Target, mitochondrial thioredoxin from Amniota: MAQRLLLRRFLTSVISRKPPQGVWASLTSTSLQTPPYNAGGLTGTPSPARTFHTTRVCSTTFNVQDGPDFQDRVVNSETPVVVDFHAQWCGPCKILGPRLEKMVAKQHGKVVMAKVDIDDHTDLAIEYEVSAVPTVLAIKNGDVVDKFVGIKDEDQLEAFLKKLIG

Starting design, an 89-residue minibinder: SDEEVERELLRRLRRVYEDMRREIEEHIDEIRSEQDFFRLFLEYFREILEYVRSLNVSEEKRERLMKIKKAFESQARRELMELIARLRQ

Folding the sequences together gives this model.
Amino acid sequence: MAQRLLLRRFLTSVISRKPPQGVWASLTSTSLQTPPYNAGGLTGTPSPARTFHTTRVCSTTFNVQDGPDFQDRVVNSETPVVVDFHAQWCGPCKILGPRLEKMVAKQHGKVVMAKVDIDDHTDLAIEYEVSAVPTVLAIKNGDVVDKFVGIKDEDQLEAFLKKLIG
Amino acid sequence: SDEEVERELLRRLRRVYEDMRREIEEHIDEIRSEQDFFRLFLEYFREILEYVRSLNVSEEKRERLMKIKKAFESQARRELMELIARLRQ
């Protein structure tokens, strides 16, 4: 939760200011460039970037694409999921991510890893109350059952995963 | 109407952006890291997510609004981070 001091400043600064028009005009005009290139989106996942030969069991790590992807592959997953919230500006994330990915691969499909870039998925960060990176959530049967913030060494990650897997 | 909802969303996005910009300009010394910025960004933009989720609109329309919201927030994040960089020089 934000500090009381920030909340007071937020309340006192409710006065509307003139927006920077050049930038917002550009955003306003470009927001209409959302063609449904996947016109058959209701019938499947026609994205050419997705491989046809990759199975979710054989591929133990994936990048979350959007909210529905997270719902399907994390919340509704029959396999426990570790969710790695990260960002490009986060130095420790660059150490933790590959380390966690390696440890997950050793579990032979008993757990999968979902990677969430918080700069692309601020809504997920809001929903799961992730206010710092790296943050790792353990999700089992759609419920957050464990969490840590910051980097962990391999022994700590092994313990974290064994607890999740049971 | 569809146009009215989109216009209202953009008005709310602009207001939140300007409020956060003002917070940054007035209290730059309290934003000491990208973590602090990220936390502040979530605090300001949470109400936009809540607004879009609260709308009584079709799933197709909500998805379009979420795309507009995401595009705006992505640009806003870049500009606010650039502002912080300038204020720290």
């Amino acid at each position: 939760m934000a500090q009381r001091l920030l909340l007071r400043r937020f309340l006192t600064s409710v006065i509307s200011r003139k927006p920077p028009q050049g930038v917002w005009a550009s955003l306003t005009s470009t927001s209409l460039q959302t063609p449904p290139y996947n016109a058959g989106g209701l019938t499947g996942t026609p994205s050419p970037a997705r491989t046809f030969h990759t199975t979710r069991v054989c591929s133990t790590t994936f990048n979350v694409q959007d909210g529905p992807d997270f719902q399907d592959r994390v919340v509704n997953s029959e396999t426990p999921v570790v969710v790695d919230f990260h960002a490009q500006w986060c130095g420790p994330c660059k150490i933790l991510g590959p380390r966690l990915e390696k440890m997950v691969a050793k579990q032979h499909g008993k757990v999968v890893m979902a990677k969430v870039d918080i700069d692309d998925h601020t809504d997920l960060a809001i929903e799961y109350e992730v206010s710092a990176v790296p943050t790792v959530l353990a999700i089992k049967n759609g419920d957050v059952v464990d969490k840590f913030v910051g980097i962990k060494d391999e022994d700590q990650l092994e313990a974290f995963l064994k607890k999740l897997i049971g | 109407s569809d146009e009215e909802v989109e216009r209202e969303l953009l008005r709310r996005l602009r207001r939140v952006y300007e409020d956060m910009r003002r917070e940054i300009e007035e209290h730059i010394d309290e934003i000491r890291s990208e973590q602090d910025f990220f936390r502040l960004f979530l605090e300001y933009f949470r109400e936009i997510l809540e607004y879009v989720r609260s709308l009584n609109v079709s799933e197709e329309k909500r998805e379009r609004l979420m795309k507009i919201k995401k595009a705006f927030e992505s640009q806003a994040r870049r500009e606010l981070m650039e502002l912080i960089a300038r204020l720290r020089q």

The site on the target centers on a short helix carrying T122, D123, A125, I126 and E127. The loop from I118 to H121 leads into it, the loop from V130 to V133 leads out, and W89 lies nearby. The binder lays its second helix along this surface, while its third faces the target's acidic D119, D120 and D123.

Every structure and binding effect described here is computed, and nothing has been measured. Each step makes substitutions in the baseline, the best design so far, and is compared with it.

The first step pairs E47V with R53H in the binder's second helix, and predicted affinity is lower. Position 47 makes no steady contact either way. R53, however, forms a salt bridge with target E127, which the shorter, mostly uncharged histidine loses as the binder adopts a different pose. That loss is the likelier cause, and the starting design remains the baseline.

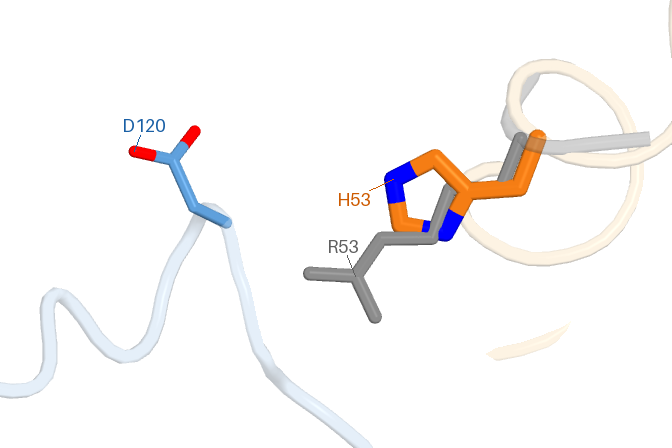
R53H near target D120, with the old side chain in gray, the new one in orange and target residues in blue. These views use one predicted model apiece and draw its polar contacts as dashes; only those that persist from model to model count as bonds in the text.

Q35Y with F45L, on the same helix, also underperforms in silico. Q35 rests against target W89 and A132 and hydrogen-bonds to the backbone of V133. Tyrosine keeps the packing but loses the bond, perhaps because its hydroxyl cannot stand in for an amide. Leucine at 45, like phenylalanine, only grazes the target. Neither substitution is kept.

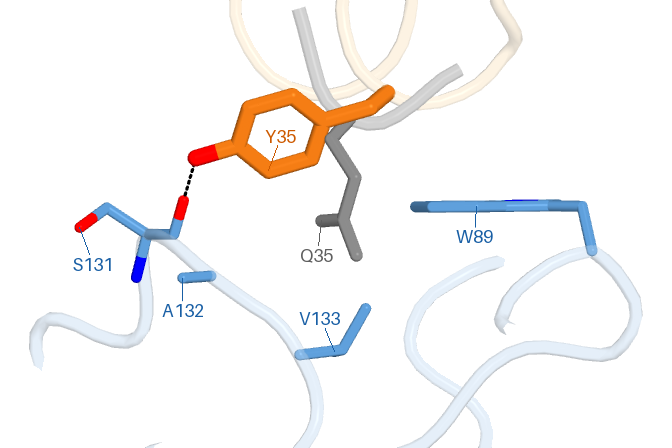
Q35Y with target W89, S131, A132 and V133.

Next come Y17H in the first helix and I68L in the third, a pair predicted to be neutral. Histidine gives up the tyrosine's contact with target W24, which lies outside the main site and appears dispensable. Position 68 has no steady contact before or after. The baseline stands.

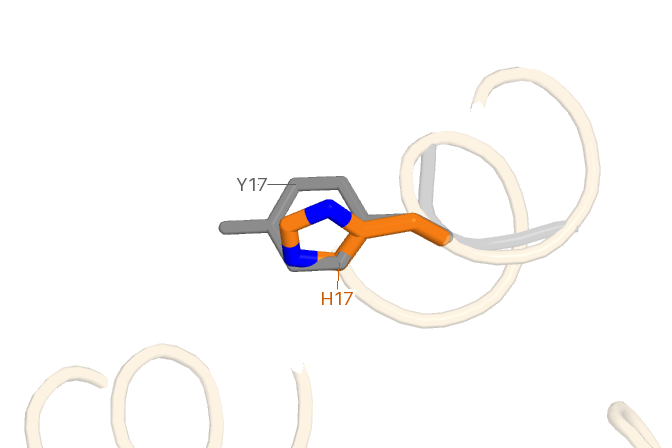
Y17H, with no target residue close enough to draw.

Combining R46W and R53L in the second helix is predicted to be strongly deleterious, and the pair is dropped. In the baseline, R46 lies against target I126 and R53 pairs with E127. The variant has no reliable pose, so its contacts cannot be read. Leucine cannot form the salt bridge, and a rigid tryptophan may fit poorly where a flexible arginine sat.

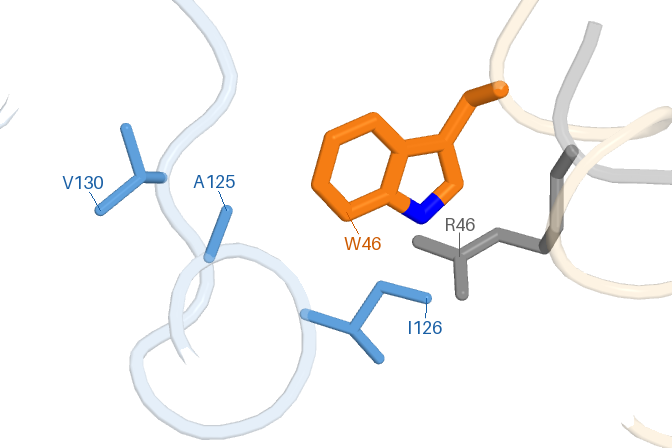
R46W with target A125, I126 and V130.

With Y17K and F38R, the binder is predicted to bind far worse, again without a dependable pose. F38, in the second helix, normally nestles among target W89, I118, A125 and S131. Burying a charge in that largely nonpolar pocket is probably costly. Since the ring of Y17 could be swapped earlier with little effect, suspicion falls mainly on F38R. Both are discarded.

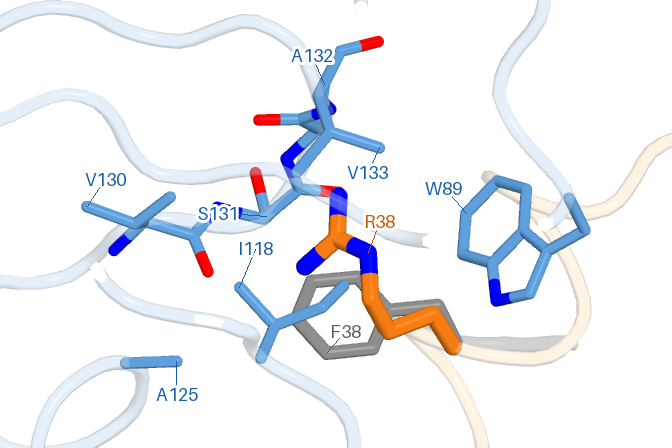
F38R overlaid on the earlier pose, with target W89, I118, A125, V130, S131, A132 and V133.

The following step tries L49E alongside I68L, and predicted affinity falls. L49, in the second helix, packs against target D123 and I126. Glutamate still reaches both, but puts a negative charge beside D123, and the binder's K69 loses its salt bridge to that aspartate. I68L already appeared in a neutral pair, so repulsion is the more plausible explanation. The baseline is unchanged.

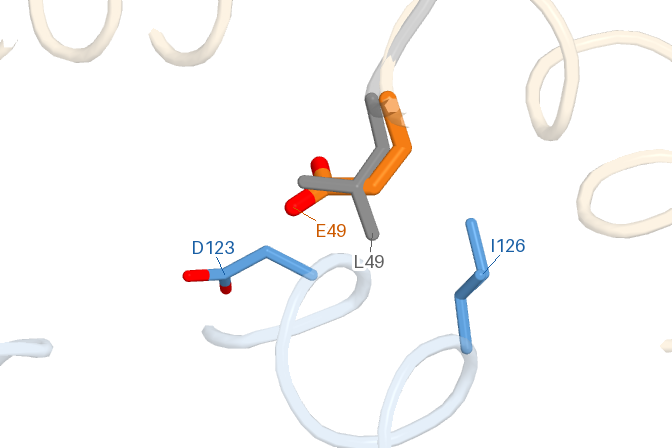
L49E with target D123 and I126.

E34A plus Q75M performs about the same as the baseline in silico and is not adopted. Alanine at 34, in the second helix, still touches target W89, suggesting that the glutamate's charge is unnecessary. In the third helix, methionine loses the contact Q75 made with target L27, at no evident cost.

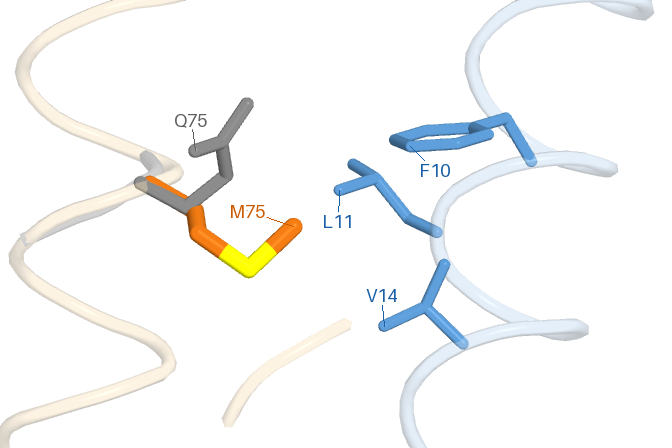
Q75M with target F10, L11 and V14.

For E43D with K69F, predicted affinity is much lower. Position 43, in the second helix, has no steady contact in either form. K69, in the third, trades its salt bridge with target D123 for a phenyl ring that hardly reaches it. Leaving that aspartate without its positive partner may account for the drop, and the pair is set aside.

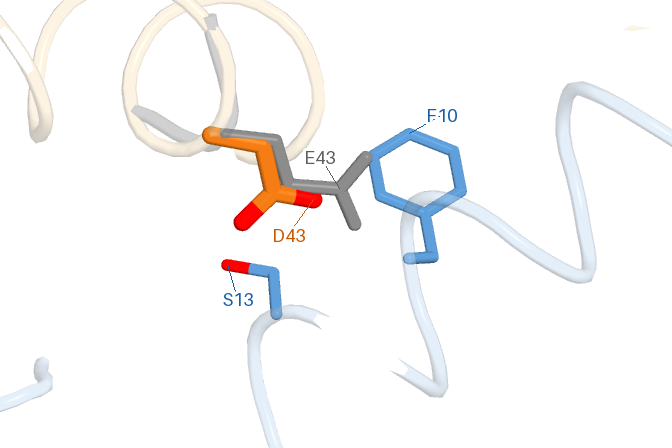
E43D with target F10 and S13.

Q35E together with R77Y underperforms badly in silico. Glutamate at 35 leaves target W89 and A132 for S131 and loses the V133 backbone bond; unlike an amide, a carboxylate has no hydrogen to donate. Tyrosine at 77, in the third helix, gives up the salt bridge with target D119 and moves onto W89. The binder's F41 also comes off target T122. With so much rearranged, neither substitution can be singled out, and neither is kept.

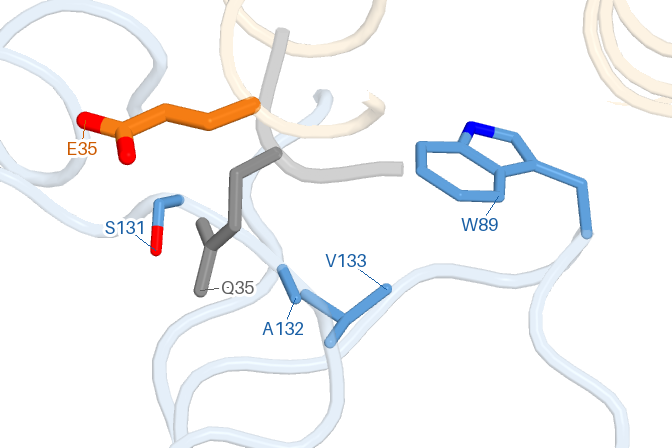
Q35E with target W89, S131, A132 and V133.

E18Q in the first helix and Y44D in the second are predicted to be highly deleterious, leaving no credible pose. The contacts do not explain this, since E18 only brushes target R17 and W24, and Y44 has no steady partner. Replacing a large aromatic with aspartate, a poor helix former, might destabilize the binder itself. The starting design stays.

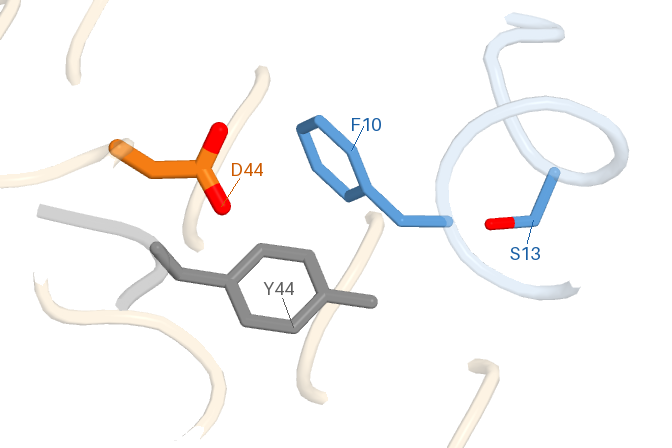
Y44D overlaid on the earlier pose, with target F10 and S13.

E34G and F45M, both in the second helix, are predicted to be beneficial. Glycine leaves only a glancing contact with target W89. Methionine packs against target T122, where phenylalanine had merely skimmed I126, and the binder's F38 gains target V130 as the pose shifts. A long, flexible side chain may settle here better than phenylalanine or leucine, though the glycine could also contribute. This design becomes the baseline.

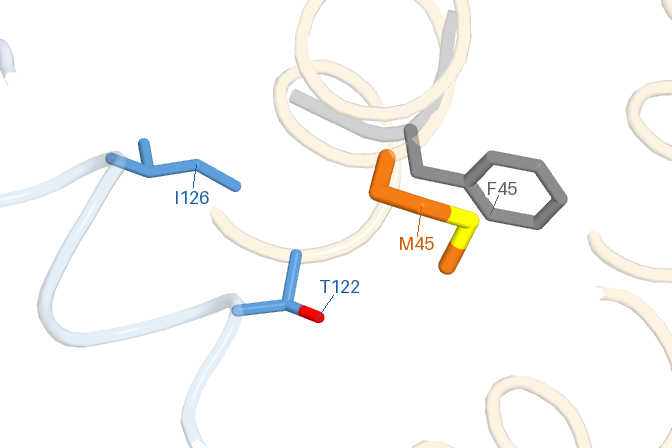
F45M with target T122 and I126.

In the third helix, F72Y with R77H leaves predicted affinity about level. Position 72 has no steady contact in either design. Histidine at 77 still packs against and hydrogen-bonds to target D119, but gives up the arginine's salt bridge there and its hydrogen bond to T122. A polar contact with D119 may therefore be enough. The pair is not carried forward.

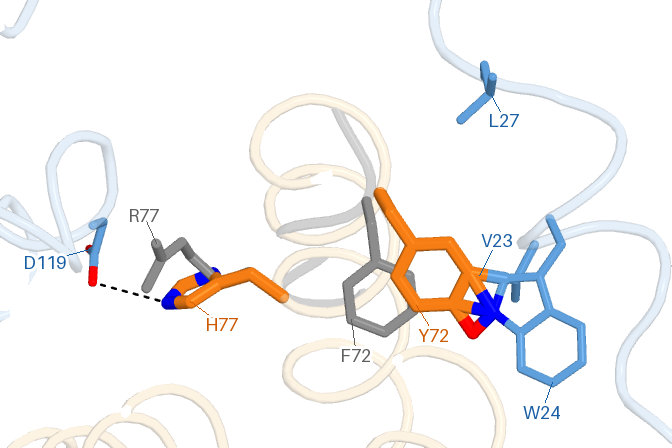
R77H and F72Y with target V23, W24, L27 and D119.

Q35N with E43A outperforms the baseline in silico. Asparagine, one carbon shorter than glutamine, keeps the packing on target W89 and A132 and the bond to the V133 backbone. Position 43 still has no steady partner, so the contacts offer no clear reason for the gain. The shorter amide may fit more snugly, or alanine may steady the helix. Both join the baseline.

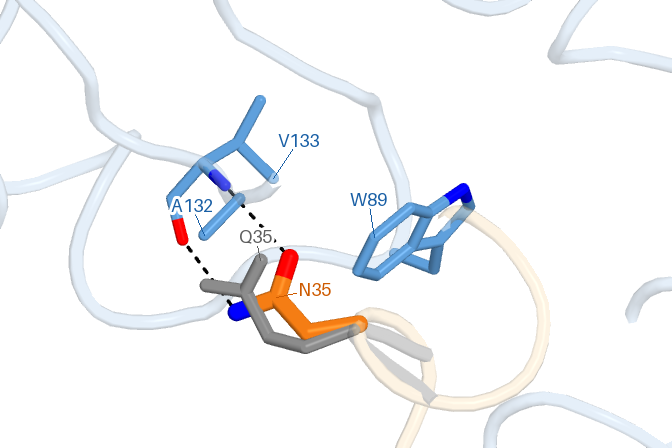
Q35N with target W89, A132 and V133.

I31R, in a binder loop, and K70S, in the third helix, are predicted to make binding much worse. Neither residue at 31 holds a steady contact, while the short serine loses the lysine's hydrogen bond to the backbone of target D120. Elsewhere, the binder's F38, L49 and R53 lose target V130, I126 and E127, respectively. K70 may help hold the whole pose, although I31R could share the blame. Both are dropped.

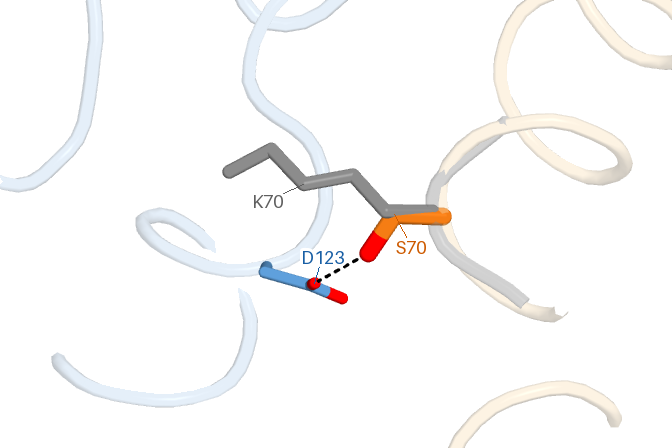
K70S with target D123.

G34N with N35Q gives lower predicted affinity. Asparagine at 34 packs against target W89, and the restored glutamine makes the same contacts as N35, yet the binder takes a different pose. The contacts alone do not account for the loss; two larger side chains may crowd this corner. G34 and N35 stay.

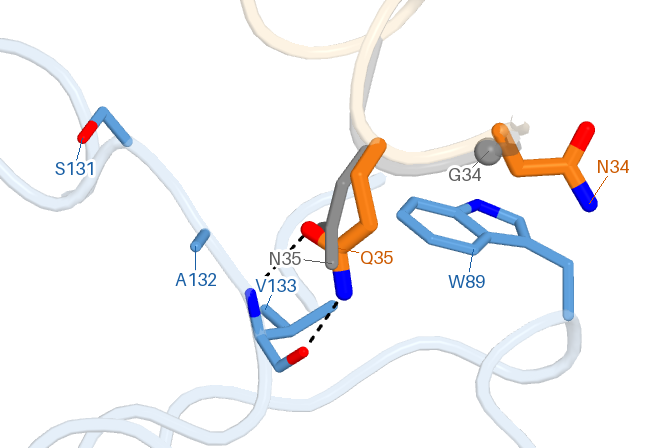
N35Q and G34N with target W89, S131, A132 and V133.

H27Y with F41D is predicted to bind far worse, and no trustworthy pose emerges. H27, in the first helix, has no steady target contact, whereas F41, in the second, packs against target T122. Aspartate removes that nonpolar surface and brings negative charge toward an acidic patch, making it the likelier culprit. The pair is discarded.

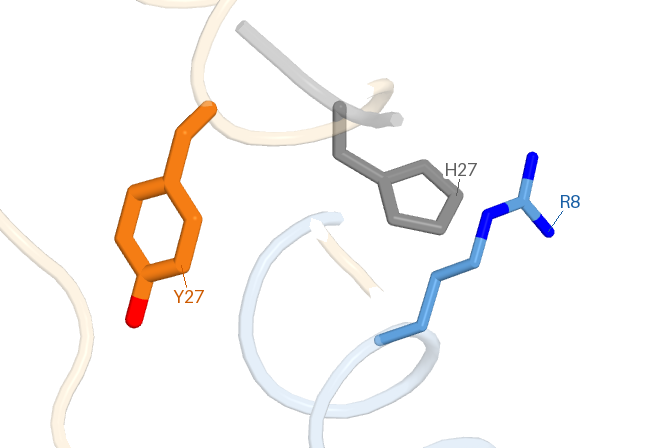
H27Y overlaid on the earlier pose, with target R8.

The best design overall carries E34G, Q35N, E43A and F45M. It is predicted to bind far better than the starting design, with a confidently modelled interface.

Final sequence: SDEEVERELLRRLRRVYEDMRREIEEHIDEIRSGNDFFRLFLAYMREILEYVRSLNVSEEKRERLMKIKKAFESQARRELMELIARLRQ

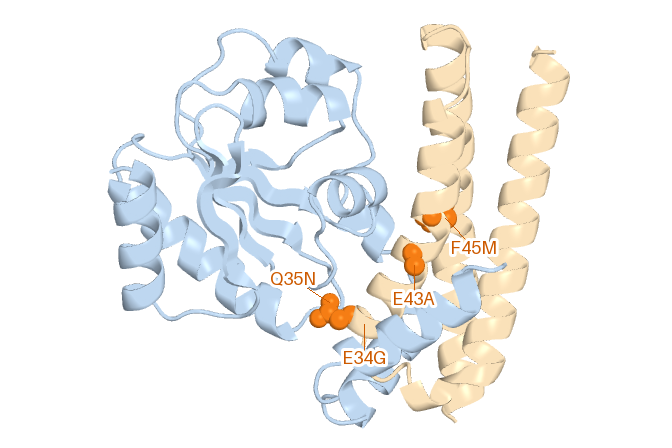
The final complex, with the target in pale blue, the binder in pale orange and side chains that differ from the start as orange spheres.

For this target, the predictions favor a nonpolar stripe along the binder's second helix. F38 fills the pocket between target W89, I118, A125 and V130, while F41 and a flexible M45 cover target T122, and L42, L49 and the flexible R46 lie against target I126. Near target W89, they favor a small residue at binder position 34 and a short amide at 35 that bonds to the target's V133 backbone.

Around that stripe, they favor positive or hydrogen-bonding side chains: binder R53 for target E127, K69 for D123, K70 for the D120 backbone, and arginine or histidine at 77 for D119. Because substitutions came in pairs, these individual roles are inferences. The predictions argue against a charge at binder position 38, acids at 35, 41, 44 or 49, and removing the positive partners of target D123 and E127.